The starting design is a 75-residue minibinder modelled against a Roadblock/LC7 domain-containing protein, with its first strand alongside a target strand and its first helix against a target helix. All structures and binding changes here are computed predictions, unconfirmed by measurement.

Target: MADTSTSAERRTDSDRSLADVARESKPALTDSVGDTLVGIAAYENGEYSVPYRDSSASAQYTTADITAILENIQLEGMGIRAYEGHHGQALRATVRVYEETVTVVVPVTETTGLVAVLQNDGAHDPYDVIQTLEDAAFER

Starting design: IMRQYAILDRYTAQKGVDATLRISRDPNGRHRITLEMAERDFSEADAADLARAMGYDGDYAVNDDGTVTVTFVAP

Computed backbone of the complex, before any changes:
């Protein structure tokens, strides 16, 4: 198992929940994408945290919508091993581009990860968001 | 659980509250919903009213940083 040494891959701080990591990432995400930041969330083995939603997202999305979206994101993350096995490399992020929003997911494990949602104004690079979430989730 | 979400959404929208939401299960598998917001935005009476409307057990805690944490657990 030559790549088990990359269990150093993406070391995390075990003393911090992803909910806390997500909340603490807001300043950096705001610096990166400003007012286009719609929301920040974390999923952890069926526990979902939403430390930030802008006021328009709060008016448009019910709690049921948000929960269902995060459940689906977690379920999709459970297929990460298949992608990584096929490509022989770690999956860093999944980006979904909708007409009005862009959703960026940085998986941490098969069932845990960070989520940021932006307005789709065509002006912001999802790679900046990926990097910011990775910097928040993983030790340097 | 969907009905409780709808009641929560209506109540928080009516109050104009901007809250951090957490959804989980307690050790017994019961749904747990936590809201965290500024103390001035949500009183202990508001928490009791919402808990009653949801039919859940409610807990209201004032944090050191001027926020409150309200937790609702299915009976």
């Amino acid at each position: 198992m030559a790549d088990t040494s990359t269990s150093a891959e993406r070391r995390t701080d075990s003393d911090r929940s992803l909910a806390d990591v997500a909340r603490e990432s807001k300043p950096a995400l705001t610096d990166s994408v400003g007012d286009t930041l719609v929301g920040i969330a974390a999923y952890e083995n069926g526990e979902y945290s939403v430390p930030y939603r802008d006021s328009s997202a709060s008016a448009q999305y019910t709690t049921a919508d948000i929960t269902a979206i995060l459940e689906n994101i977690q379920l999709e993350g459970m297929g990460i091993r298949a992608y990584e096995g096929h490509h022989g490399q770690a999956l860093r992020a999944t980006v979904r581009v909708y007409e009005e929003t862009v959703t960026v997911v940085v998986p941490v494990t098969e069932t845990t990860g960070l989520v940021a949602v932006l307005q789709n104004d065509g002006a912001h690079d999802p790679y900046d968001v990926i990097q910011t979430l990775e910097d928040a989730a993983f030790e340097r | 659980i969907m009905r409780q979400y709808a009641i929560l959404d209506r109540y928080t929208a009516q109050k104009g509250v901007d809250a951090t939401l957490r959804i989980s299960r307690d050790p017994n598998g019961r749904h747990r919903i936590t809201l965290e917001m500024a103390e001035r935005d949500f009183s202990e009476a508001d928490a009791a009213d919402l808990a009653r409307a949801m039919g859940y057990d409610g807990d209201y805690a004032v944090n050191d940083d001027g926020t409150v944490t309200v937790t609702f657990v299915a009976p």

Binder L21 and I23 make backbone hydrogen bonds with target V50 and Y48, while binder T20, R22 and S24 rest on target P51, S49 and E47. From the binder's helix, M2 and Y5 cover the target's T63–A64 patch, and D9 hydrogen-bonds to the backbone and side chain of T63. Each trial mutates the best design so far, called the reference.

## Trial 1

D18→I, N28→E and F42→W together lower predicted affinity. None of these binder loop positions has a steady target contact beforehand, yet the variant cannot be placed reliably. The contacts do not explain the loss.

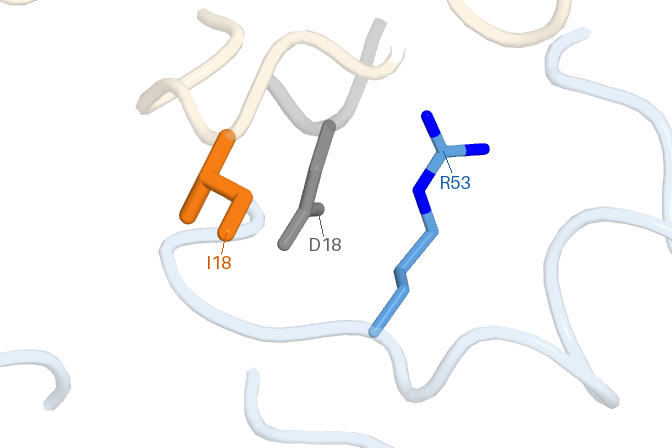
D18→I near target R53, with the old side chain gray, the new one orange and the target blue. These views use one predicted model apiece and draw its polar contacts as dashes; the discussion ignores those that don't recur across predictions.

## Trial 2

L8→A, L21→F and R22→N are expected to hurt. In the reference, L21 leans on target T63, L8 grazes it, and R22 lies against target S49. The variant has no dependable pose, so crowding by the larger phenylalanine is only one possible cause.

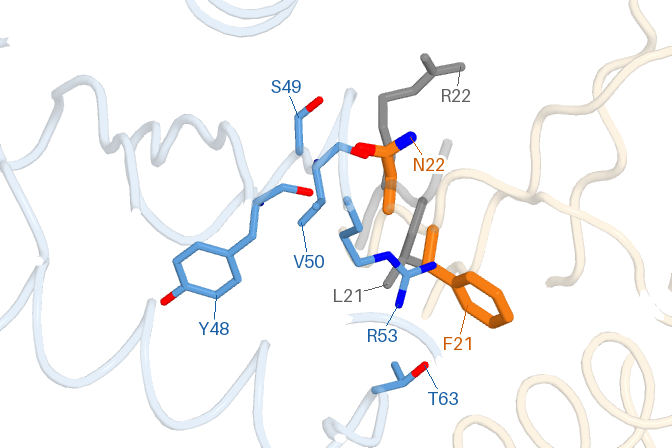
L21→F and R22→N overlaid on the reference pose, by target S49, V50 and T63.

## Trial 3

With D9→H, D18→E and A19→L, predicted binding is reduced and the placement becomes uncertain. Of the original residues, only D9 steadily engages the target. A carboxylate suits the exposed backbone NH groups at a helix start, where target T63 sits, and histidine may substitute poorly.

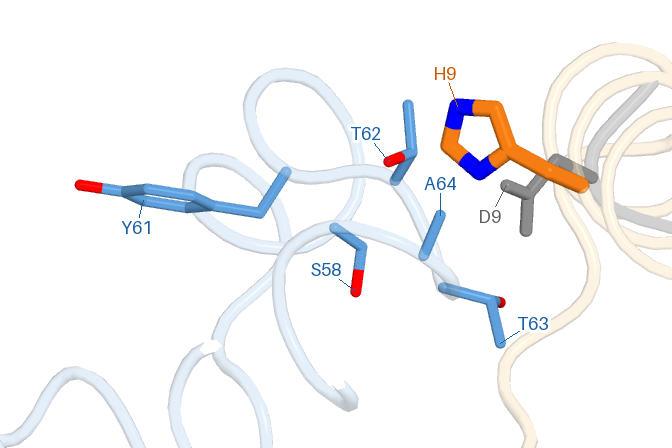
D9→H overlaid on the reference pose, near target T62, T63 and A64.

## Trial 4

The combination L8→R, D9→L and A19→L scores below the reference. No clear binding arrangement emerges. Leucine's side chain cannot reproduce D9's hydrogen bonds to target T63, a plausible cost, though the other mutations may contribute.

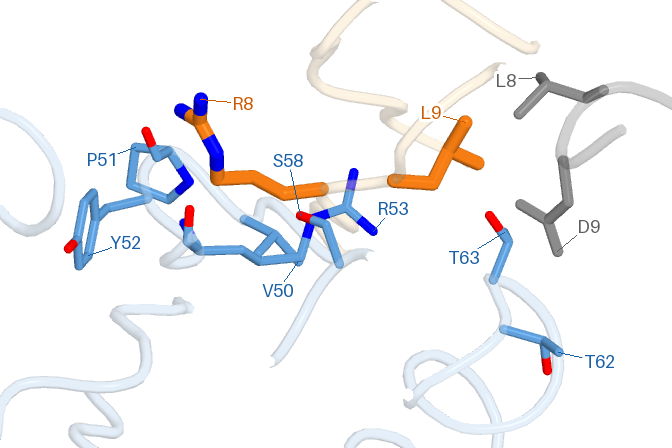
D9→L and L8→R overlaid on the reference pose, with target R53, T62 and T63.

## Trial 5

Predicted affinity decreases with D9→E, R22→E and I23→V. The original residues meet target T63, S49 and Y48, respectively, and their replacements cannot be located with confidence. A longer acid, a reversed charge or a smaller hydrophobic group could each disturb the fit.

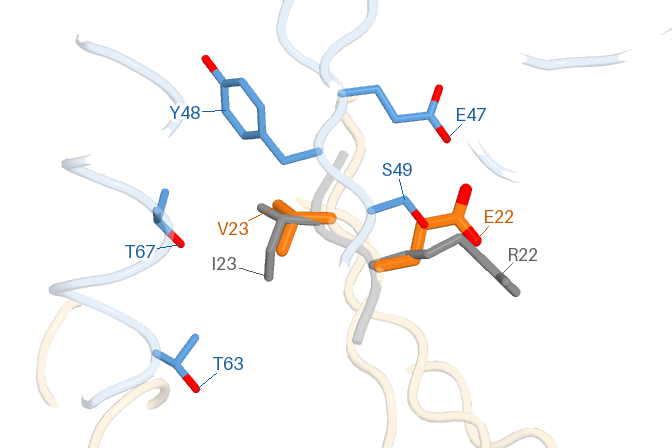
I23→V and R22→E overlaid on the reference pose, opposite target E47, Y48 and S49.

## Trial 6

T20→A makes predicted affinity much higher and is carried forward. Alanine still sits against target P51, but its strand neighbours adjust: L21 shifts its packing from target T63 to V50, and R22 trades packing for a hydrogen bond with target S49. Removing threonine's branch may let the strands settle together around the rigid proline.

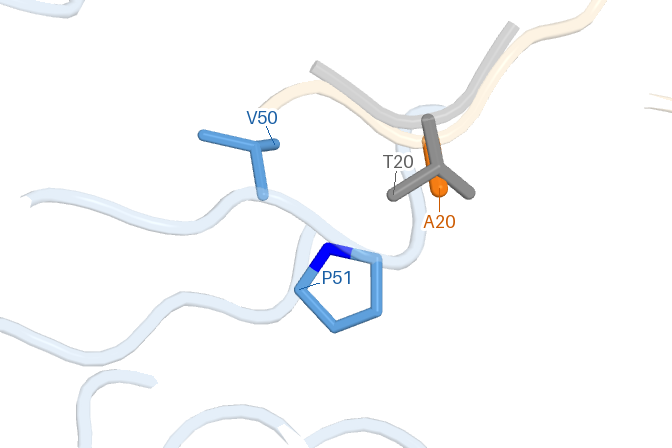
T20→A beside target V50 and P51.

## Trial 7

Y5→S with D9→Q scores far below the new reference. Y5 had covered target T63 and A64 beside D9's hydrogen bonds, and the variant finds no convincing pose. Losing both ring and charge probably loosens the binder's helix from this patch.

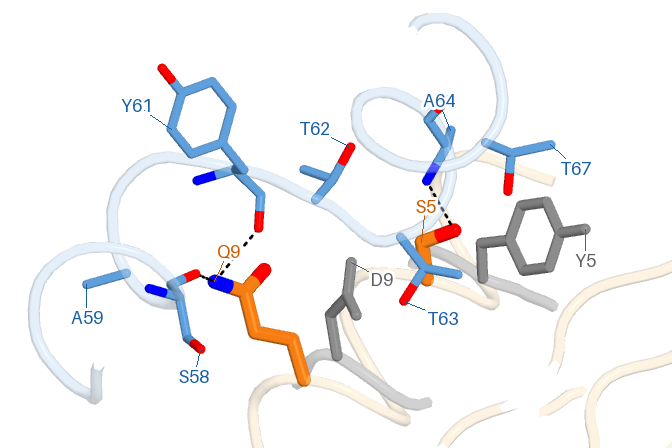
D9→Q and Y5→S near target T62, T63 and A64.

## Trial 8

After Y5→R, L8→Y and R22→V, predicted binding is sharply reduced. The new contacts are uncertain, but the Y5 ring over target T63 and A64 is gone, and valine cannot supply a side-chain hydrogen bond to target S49. Extra bulk at binder position 8 might also interfere.

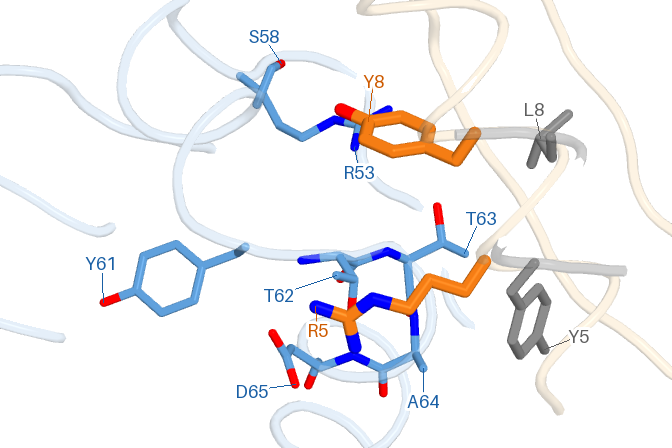
Y5→R and L8→Y overlaid on the reference pose, around target T63 and A64.

## Trial 9

D9→H and I23→N are expected to hurt greatly. They alter both the helix's hydrogen bonding to target T63 and the strand's hydrophobic contact with target Y48. Disturbing both regions may be why the binder has no reliable placement.

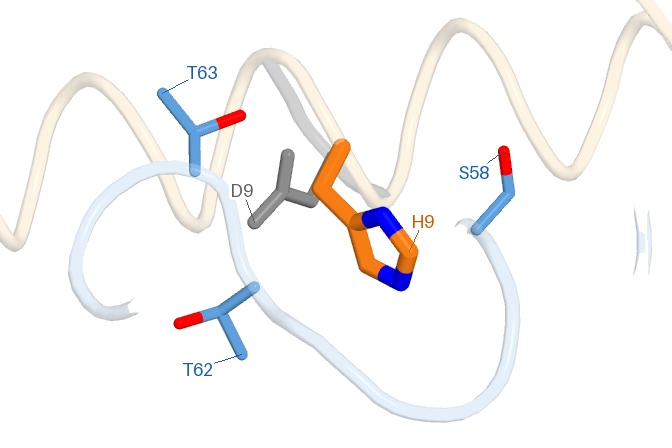
D9→H overlaid on the reference pose, beside target S58, T62 and T63.

## Trial 10

Predicted affinity is much lower with L21→Y, I23→K and R25→L. The backbone pairing survives, Y21 adds packing on target T63 and a hydrogen bond to T67, and binder R22 gains a salt bridge with target E47. However, K23 loses the packing on target Y48, and L25 gives up a marginal contact with E47. The lost hydrophobic contact may outweigh the additions, although no mutation is tested alone.

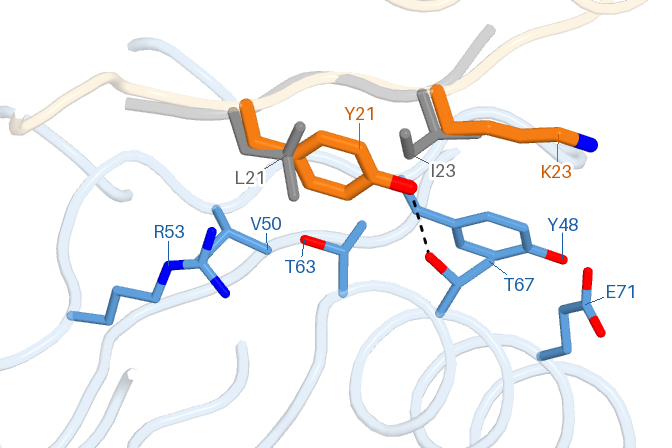
L21→Y and I23→K among target Y48, V50, T63 and T67.

## Trial 11

With D18→I, A19→P and N28→E, predicted affinity increases, and all three join the reference. A binder loop that only brushed the target now engages it: I18 nestles against target R53, S55 and S58, and P19's backbone hydrogen-bonds to R53. E28 makes no steady contact, and binder L21 loses its packing on target V50.

Proline may hold the loop in a shape that presents the isoleucine. Trial 1 also included D18→I and N28→E, so their company matters, but the difference could lie in P19, A20 or keeping F42.

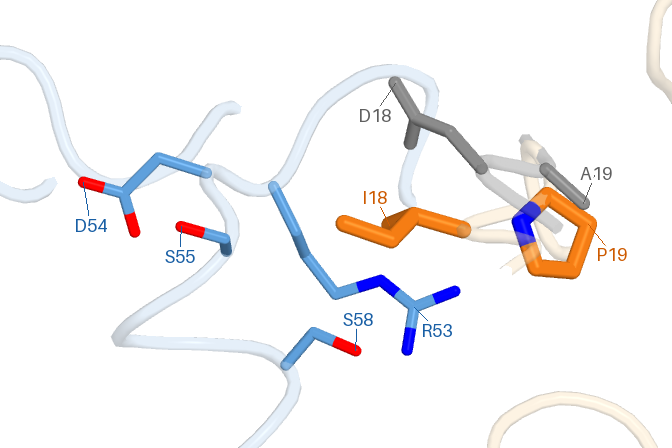
D18→I and A19→P by target R53, S55 and S58.

## Trial 12

Y5→T plus D9→L greatly reduces predicted binding. In the reference, Y5 covers target T63 and A64, while D9 touches T62 and hydrogen-bonds to T63. The variant's pose is unresolved, consistent with threonine offering less surface and leucine no polar group.

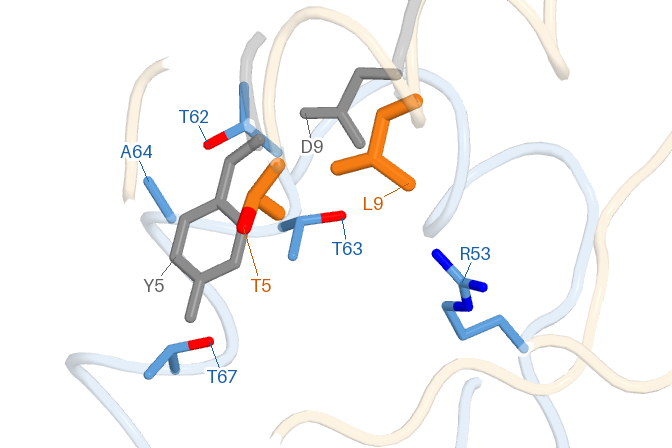
D9→L and Y5→T overlaid on the reference pose, near target T62, T63 and A64.

## Trial 13

The pair D9→N and R22→I scores far below the reference. Both original residues form hydrogen bonds, to target T63 and S49 respectively, and no trustworthy pose remains. Asparagine nearly matches aspartate in shape, so charge may matter at position 9, but R22→I could equally be responsible.

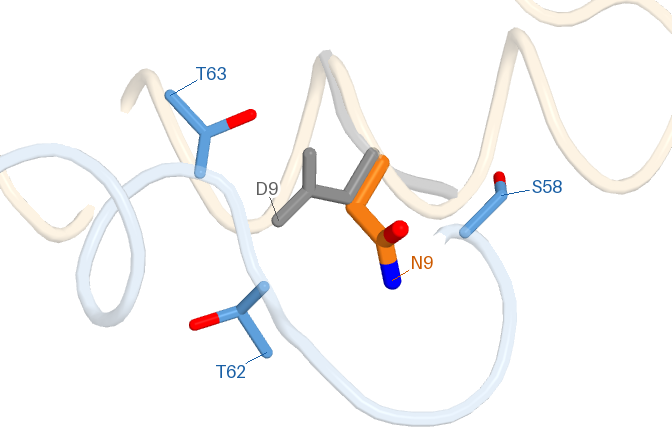
D9→N overlaid on the reference pose, with target S58, T62 and T63.

## Trial 14

Y5→D alone lowers predicted affinity. Aspartate touches target T62 and hydrogen-bonds to T63, and binder L21 gains contacts with target V50 and R53. Yet the ring's cover of T63 and A64 disappears, and binder M2 leaves A64. The new interactions seem to compensate only partly.

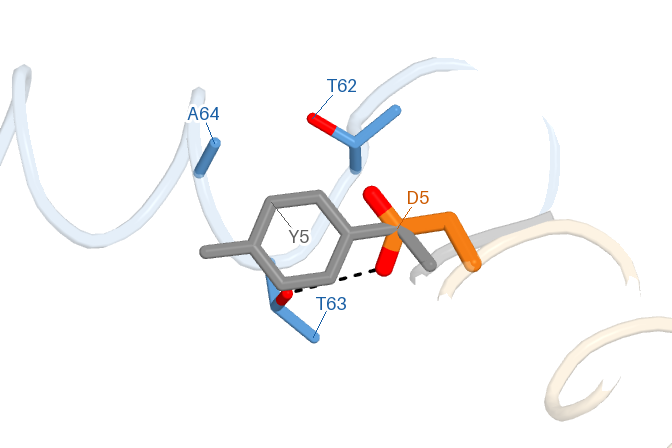
Y5→D near target T62, T63 and A64, with the old binder overlaid on the new pose.

## Trial 15

Y5→V is expected to hurt badly. Valine still reaches target T63 and A64, but binder M2 again loses A64. Touching the same residues is apparently not enough: valine has less surface than tyrosine, lacks aspartate's compensating hydrogen bond, and has a branched shape that helices tend to disfavor.

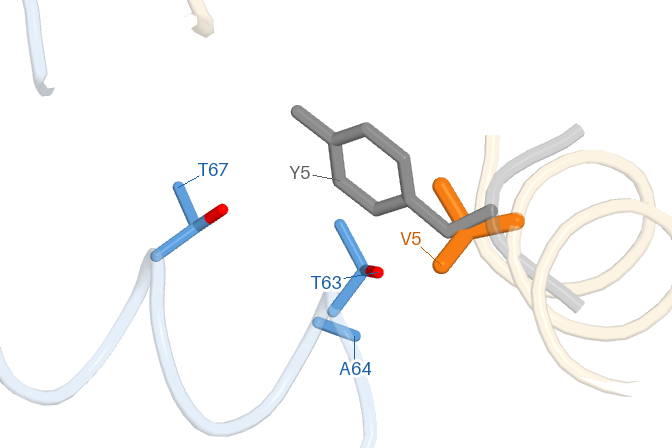
Y5→V beside target T63, A64 and T67.

## Trial 16

L8→V with I18→T decreases predicted affinity. T18 keeps contact with target R53 and S58 and hydrogen-bonds to S58, but loses S55. V8 gives up a faint contact with target T63, while binder L21 gains packing on V50 and T63. Isoleucine's larger nonpolar surface may be worth more than the hydrogen bond, though L8→V could share the blame.

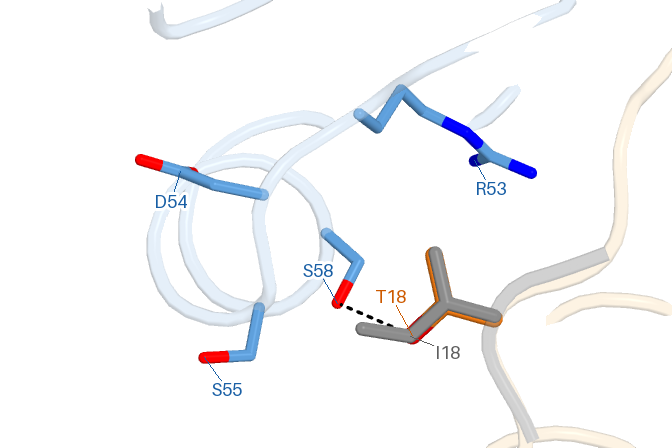
I18→T near target R53, S55 and S58.

## Trial 17

Predicted binding is improved by D26→S and Y56→W, and both are kept. Neither binder position, in the first strand and a loop respectively, steadily touches the target before or after. The contacts leave the gain unexplained, although an effect on the binder's own fold is possible.

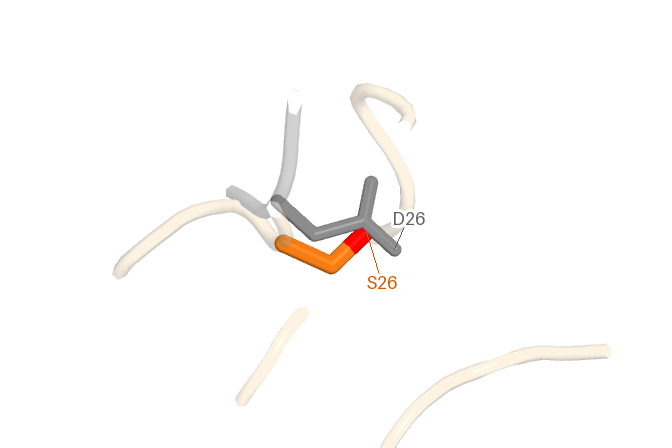
D26→S, with no target residue close enough to draw.

## What the predictions favor

The best design overall carries D18→I, A19→P, T20→A, D26→S, N28→E and Y56→W. Its predicted affinity is far higher than the start's, and its interface is modelled confidently.

Final design: IMRQYAILDRYTAQKGVIPALRISRSPEGRHRITLEMAERDFSEADAADLARAMGWDGDYAVNDDGTVTVTFVAP

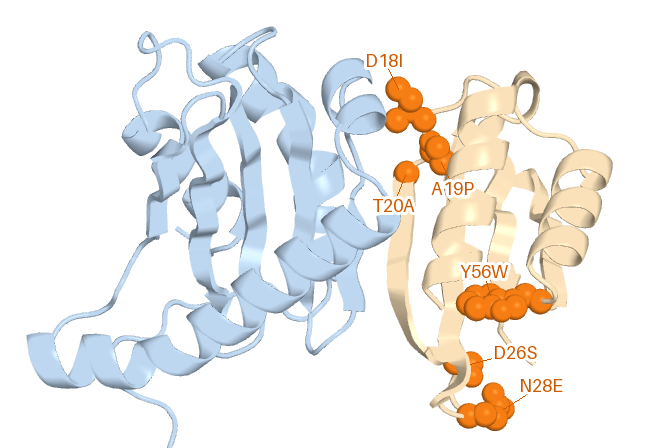
The final complex, with the target pale blue, the binder pale orange and side chains that differ from the start as orange spheres.

The predictions favor a binder strand paired with target Y48 and V50, with a small alanine at position 20 facing target P51, the only gain traced to a single mutation. Beside it they favor hydrophobic L21 and I23, and R22 hydrogen-bonding to target S49. In the preceding loop, nonpolar I18 and rigid P19 together suit the surface around target R53.

On the binder's helix, they favor aromatic Y5 over target T63 and A64, and the short, acidic D9 bonded to T63. They argue against shrinking Y5, making I23 polar, or replacing D9 or R22, although I23, D9 and R22 are only ever changed alongside other positions. Extra hydrogen bonds gained at the expense of existing packing are not expected to pay off here.